# Reading a nanobody interface, mutation by mutation

The starting design is a 120-residue nanobody that lays its CDR3 loop along a strand of its target, a short-chain dehydrogenase/reductase (SDR) from Leptotrichia wadei.

Target sequence: MYGDIKEQSLNKISDMLHLNVEALTLLSSLYVQDYHNEKDSQLINISSTGGYTIVPNVIIYCATKFYVNAFTEGLALELKQNNAQLKAKVLAPAATKTDFGNVATDKTDFDYDKSYSNYHTSEEMADFLIQLYESDKTVGYINRETFEFDLSDGFFQNAFSSKNNMKF

Starting nanobody: QVQLQESGGGLVQAGGSLRLSCAASGSDYTMDLVGWYRQAPGKQRELLASIRPRGTTNYADSVKDRFTISRDNAKNTVYLQINSLKPEDTAVYYCNSLSLEGGFFIVIYWGQGTQVTVSS

Structure prediction before any mutation:
Amino acid sequence: MYGDIKEQSLNKISDMLHLNVEALTLLSSLYVQDYHNEKDSQLINISSTGGYTIVPNVIIYCATKFYVNAFTEGLALELKQNNAQLKAKVLAPAATKTDFGNVATDKTDFDYDKSYSNYHTSEEMADFLIQLYESDKTVGYINRETFEFDLSDGFFQNAFSSKNNMKF
Amino acid sequence: QVQLQESGGGLVQAGGSLRLSCAASGSDYTMDLVGWYRQAPGKQRELLASIRPRGTTNYADSVKDRFTISRDNAKNTVYLQINSLKPEDTAVYYCNSLSLEGGFFIVIYWGQGTQVTVSS
């Protein structure tokens, strides 16, 4: 959703919040409730590098992806602290790769190769997903400077426990 | 709860062939990116082959000439044809599925494994 806030449709803003925030959160939570102790299970949320960097003219989109990245990194820490079998991870492609999930899983004919001068093939996108899946890292992302795929622990600062802010 | 089930393993003489199958339980689950793996005793699980929903395949160099992965989307089933078997191919063979759910996230499910034993 490109453009200045003053020119944005309120209905399009509402739809994006429902899709990228509410629906993602509810469906991820249902999966966690069903599979937190399933051996070798993973949940990999599809996000964006726009959820780690403020990008002008795509403020609402990036804000929703900041939510996804923070939610998923927080969930990954919670699952680890609880010794759950389920691992949570986030895949953060470049902001212009809004259909990454469908391309990486071969669900669309959209060919980024014909539309962009600096891009990844569908085979490379599937390989990035497999690399993240097989790793011990929480985040798979596209480095903005090199345009290479990288793996990382979570980027957001964490407190490890809300009890650290409480007096007992 | 989604379950993947491998079948078609067994005992076979060197030089023989087997066809392994991977099927998902539940009518609502579709396998997207499917991988076949094996794990020999005392070794790490290794990826052998993968197949995407539209049929694009990828193979490990060690098995490229002998193994063929295929899929039947109408039956929601993926196959691994394993030919010219050698004693070093003896392992438990697993399938997994990396599937996009609701357009939002990838979930991973594993099968229980099927034993392949190659006698000399």

Numbering runs sequentially along each chain, without an antibody scheme. Binder F104, I106 and I108 form backbone hydrogen bonds with target I46, I44 and Q42, while CDR3 side chains reach the flanking helices. CDR1 and CDR2 meet the target around D106 and K107.

All structures and binding effects here come from computer models and their evaluation, not from measurement. Each variant alters the incumbent, the best design so far, and is compared with it.

## 1. P53R

What happens when arginine replaces binder P53, a CDR2 residue resting on target T105 and D106?

The variant is a far poorer predicted binder, with no reliable placement on the target. Proline may help shape the loop, or arginine may not fit.

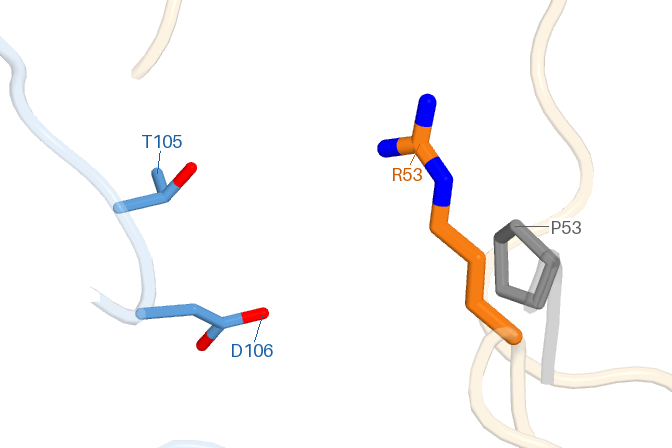
P53R near target T105 and D106, with the old side chain gray, the new one orange and target residues blue. Here and below, any dashes link polar atoms that lie close in one sampled model; the text goes by what most predictions agree on, which may be fewer bonds.

## 2. F105T

Binder F105, in CDR3, lies against target L27, L43 and N45. How does threonine compare?

It is predicted to strengthen binding, and F105T is carried forward. Threonine still touches both leucines and hydrogen-bonds to N45, while binder I108 gains a backbone hydrogen bond to target Y31. A methyl paired with a hydroxyl probably suits this partly polar site.

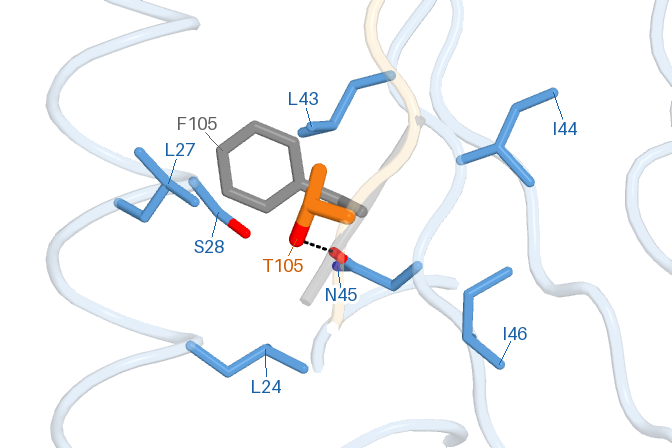
F105T with target L27, L43 and N45.

## 3. N58K

Binder N58, in CDR2, has no lasting contact with the target. What does lysine do here?

N58K scores above the incumbent and is kept. Lysine forms a salt bridge with target D127, suggesting that a long, positive side chain reaches an acid that asparagine cannot.

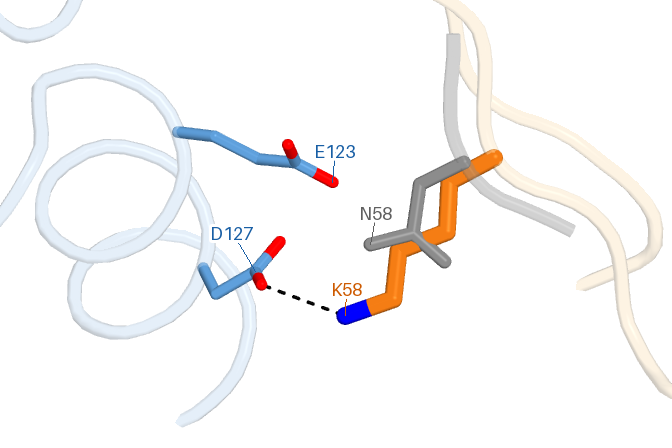
N58K with target E123 and D127.

## 4. G103R/T105W

In CDR3, G103 makes no consistent contact, while T105 touches target L43 and hydrogen-bonds to N45. What follows from enlarging both?

The pair is computed to be strongly unfavorable. Arginine only grazes target I46 and T98. Tryptophan meets L24, L27 and N45 but gives up the hydrogen bond, and binder D32 loses its salt bridge to target K107. Added bulk may displace the loop, though either mutation could be responsible.

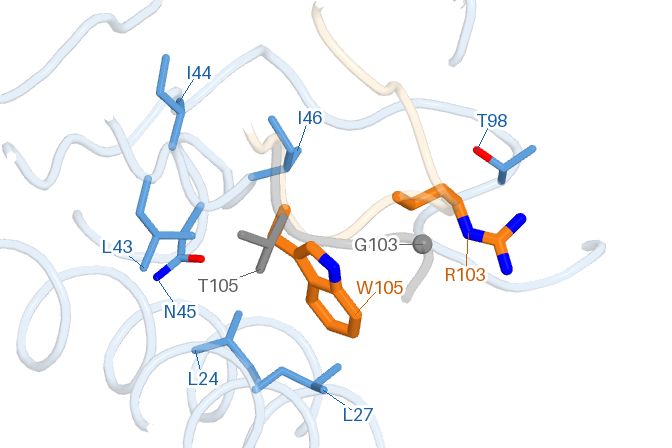
G103R/T105W with target L24, L27, N45, I46 and T98.

## 5. D32Q/I108S

CDR1's D32 touches target T105 and pairs with K107. CDR3's I108 sits against target Q42, I44 and Y133. How do glutamine and serine fare?

The variant is a better predicted binder and becomes the incumbent. Q32 has no persistent contact, while S108 retains the strand pairing and adds a side-chain hydrogen bond to the backbone of target Q42. Binder R52 moves from target D106 and S122 to salt bridges with E123 and D127. Serine's extra bond may help, but the two mutations' effects cannot be separated.

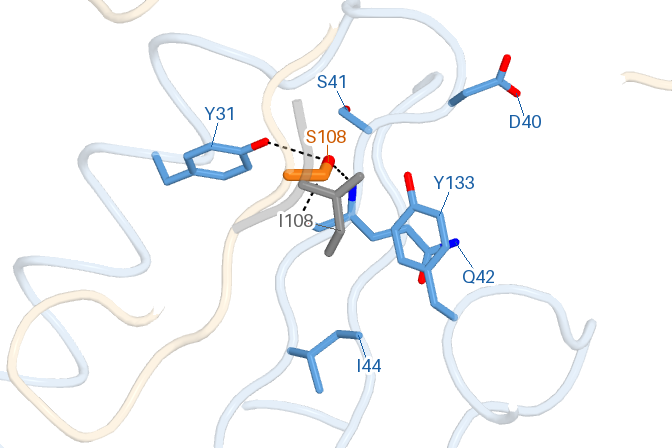
I108S with target Y31, Q42, I44 and Y133.

## 6. L33K/I106R

CDR1's L33 rests on target I130, and CDR3's I106 pairs with I44 while touching I46 and L129. What if both become positively charged?

This variant scores far below the incumbent and yields no dependable complex. Both charges would face hydrocarbon side chains, a likely cost because burying a charge strips away its water.

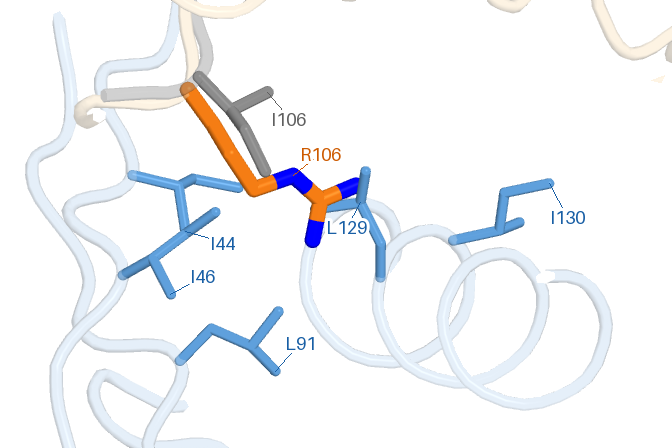
I106R, overlaid on the earlier design's pose, with target I44, I46 and L129.

## 7. L33R

What does arginine alone do in place of binder L33, against target I130?

It is predicted to weaken binding greatly, and the model finds no convincing arrangement. One substitution here is enough, which suggests that this spot needs a nonpolar partner.

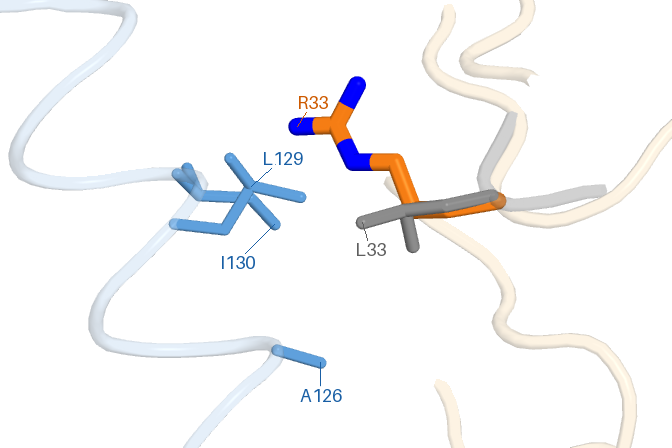
L33R, overlaid on the earlier design's pose, with target A126, L129 and I130.

## 8. V107A

Binder V107, in CDR3, leans on target Y31. How does the smaller alanine perform?

It scores about level with the incumbent, so valine stays. Alanine still reaches Y31, so valine's extra methyls appear dispensable. Binder R52 also returns to target D106 and S122, with no evident net effect.

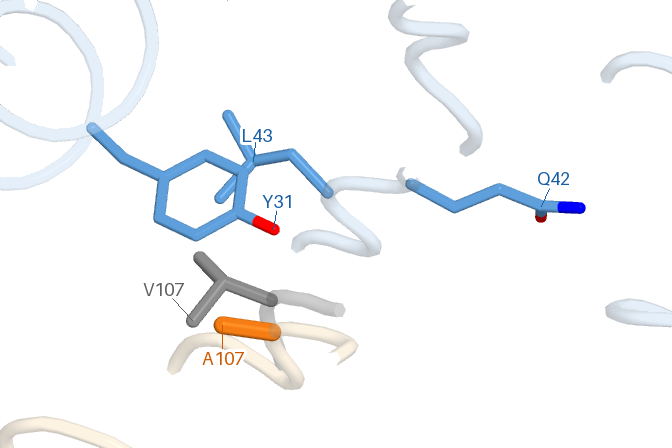
V107A with target Y31, Q42 and L43.

## 9. R52K

CDR2's R52 forms salt bridges with target E123 and D127. What changes with lysine?

Predicted binding is essentially unchanged, and arginine remains. Lysine keeps both bridges, touches A126 and hydrogen-bonds to the E123 backbone, although binder K58 loses its bridge to D127. Either positive side chain seems to serve.

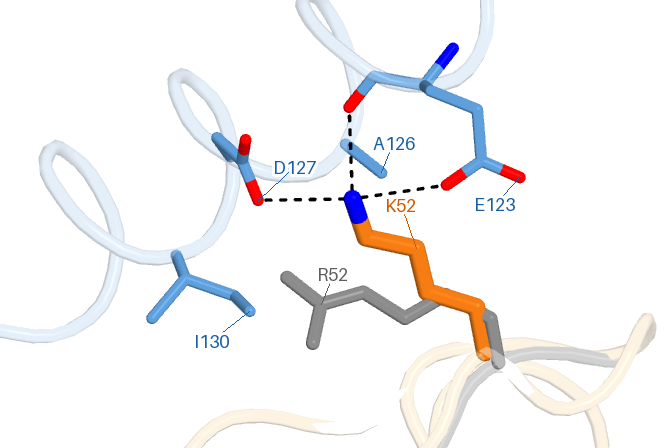
R52K with target E123, A126 and D127.

## 10. G102L/F104I/I106V

In CDR3, G102 skims target L19 and L27, F104 covers L19, A23, L24 and L27, and I106 touches I46 and L129. What comes of changing all three?

The combination is computed to be favorable, and all three mutations are carried forward. L102 makes only glancing contacts, I104 keeps its partners except L27, and V106 preserves isoleucine's contacts. Beta-branched residues favor extended backbones, so I104 might steady the strand pairing, but the contacts do not explain the gain.

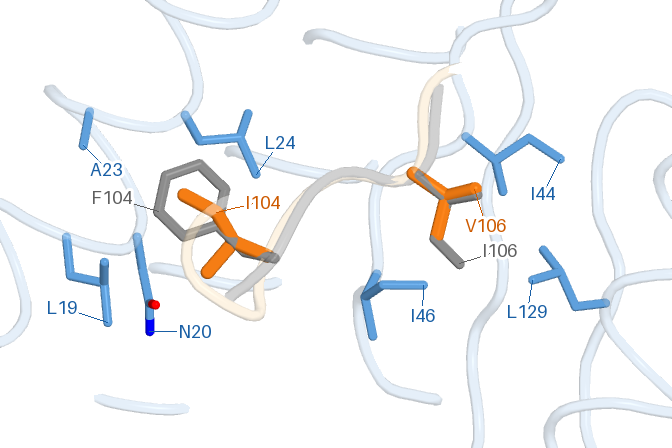
F104I/I106V with target L19, A23, L24, I44, I46 and L129.

## 11. V106I/V107E/Y109I

CDR3's V106 lies on target I46 and L129, V107 on Y31, and Y109 on Y35. How does this triple replacement turn out?

It is a much poorer predicted binder, without a trustworthy pose. Earlier incumbents accommodate I106, so suspicion falls on the charge beside Y31, the lost aromatic ring beside Y35, or both.

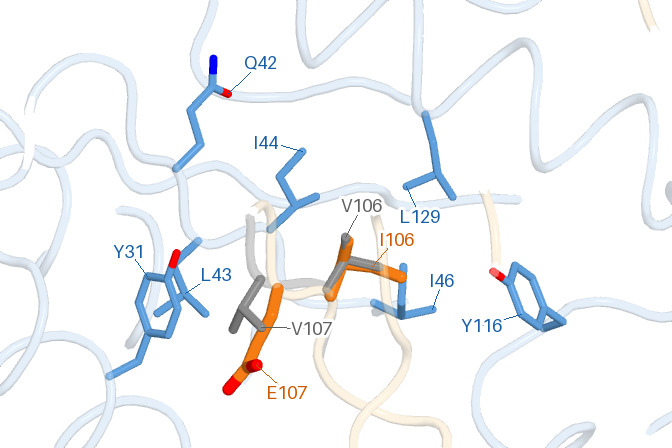
V106I/V107E with target Y31, I44, I46 and L129.

## 12. R52Y/L102F/G103L

Binder R52 pairs with target E123 and D127. In CDR3, L102 brushes target L19, A23 and L27, and G103 brushes I46. What do three large, uncharged replacements bring?

They are predicted to weaken binding. Y52 touches E123, A126 and I130 and hydrogen-bonds to D127, but cannot form salt bridges. F102 settles on L27, L103 adds little, and binder Q1 and V2 lose their contacts at target D34 and Y35. The missing charge is a plausible, unisolated cause.

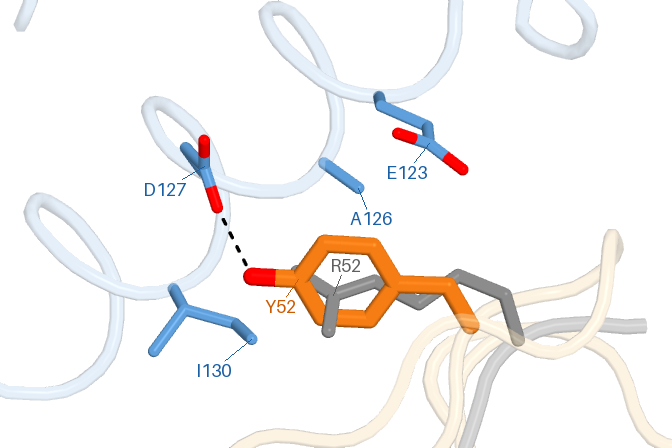
R52Y with target E123, A126, D127 and I130.

## 13. S50I/L102Y/Y109F

CDR2's S50 is in faint contact with target I130, CDR3's L102 skims L19, A23 and L27, and Y109 rests on Y35. What is the effect of replacing them together?

The variant scores below the incumbent. I50 finds no stable partner, Y102 lies on L27, and F109 stays on Y35. Binder R52 loses its bridge to target E123, and binder S108 a hydrogen bond to Y31. These indirect losses may outweigh the new packing.

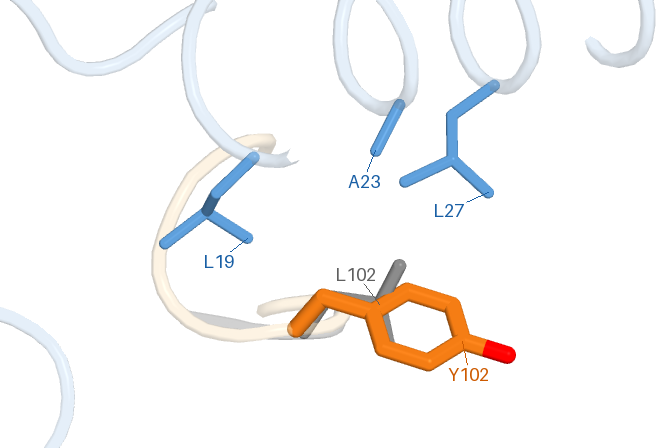
L102Y with target L19, A23 and L27.

## 14. L33I

How does isoleucine compare with binder L33 against target I130?

The change is computed to be roughly neutral, so leucine stays. Isoleucine touches both I130 and A126. Set beside L33R, this suggests that nonpolar character matters more than exact branching.

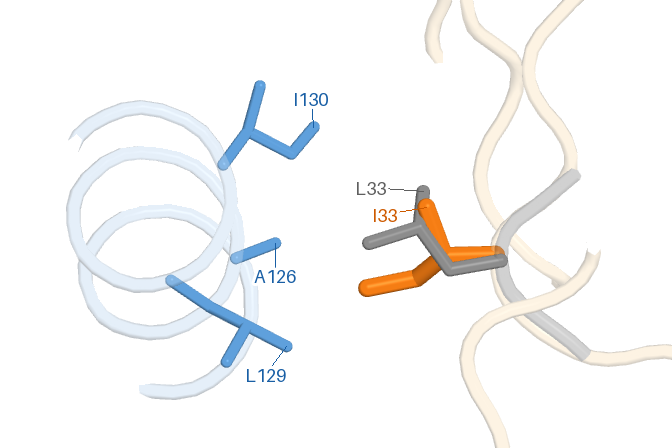
L33I with target A126, L129 and I130.

## 15. L98Y/L102P/T105S

In CDR3, L98 sits on target L129 and Y133, L102 grazes the L19–L27 helix, and T105 touches L27 and L43 while hydrogen-bonding to N45. What results from tyrosine, proline and serine?

The variant scores far below the incumbent. Y98 keeps the same partners, but P102 makes no lasting contact, and S105 merely touches N45, without the hydrogen bond or either leucine. Threonine's methyl may be missed, proline may distort the loop, or tyrosine may crowd its site.

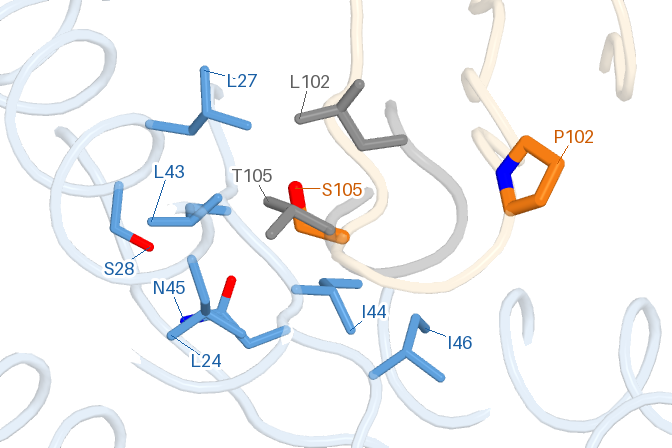
L102P/T105S with target L24, L27, L43 and N45.

## What this target wants

The best design is variant 10, carrying D32Q/N58K/G102L/F104I/T105(from F)/I106V/I108S. It is a far better predicted binder than the start, with a confidently modelled interface.

Final nanobody: QVQLQESGGGLVQAGGSLRLSCAASGSDYTMQLVGWYRQAPGKQRELLASIRPRGTTKYADSVKDRFTISRDNAKNTVYLQINSLKPEDTAVYYCNSLSLELGITVVSYWGQGTQVTVSS

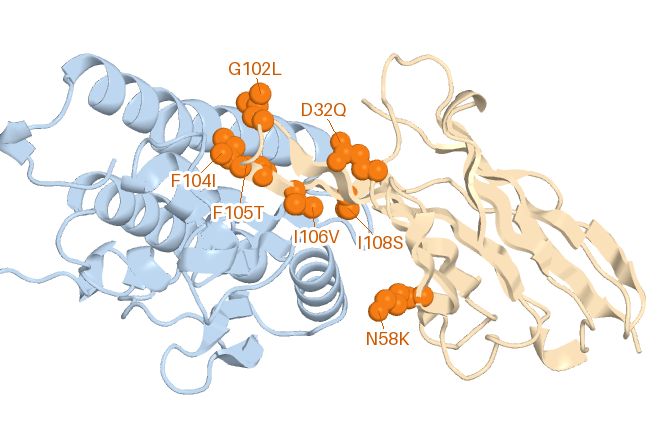
The final complex, with the target pale blue, the binder pale orange and side chains that differ from the start as orange spheres.

The predictions favor a CDR3 that pairs with the target's strand, binder 104, 106 and 108 meeting target I46, I44 and Q42. Compact, branched nonpolar residues suit 104 and 106, and serine at 108 supplies extra hydrogen bonds, though these choices come from combined mutations. Threonine at 105 has direct support, touching target L27 and L43 while hydrogen-bonding to N45.

Around this core, the models favor leucine or isoleucine at binder 33 against target I130, valine or alanine at 107 against Y31, and positive residues at 52 and 58 facing E123 and D127. The best design also retains binder L98 and W110 against target Y133, Y109 against Y35, and R45 paired with D40.

The predictions argue against arginine at binder 33 or 53. More tentatively, because other mutations accompany them, they discourage charges at 106 and 107, aromatic residues at 52 or 102, proline at 102, and tryptophan or serine at 105.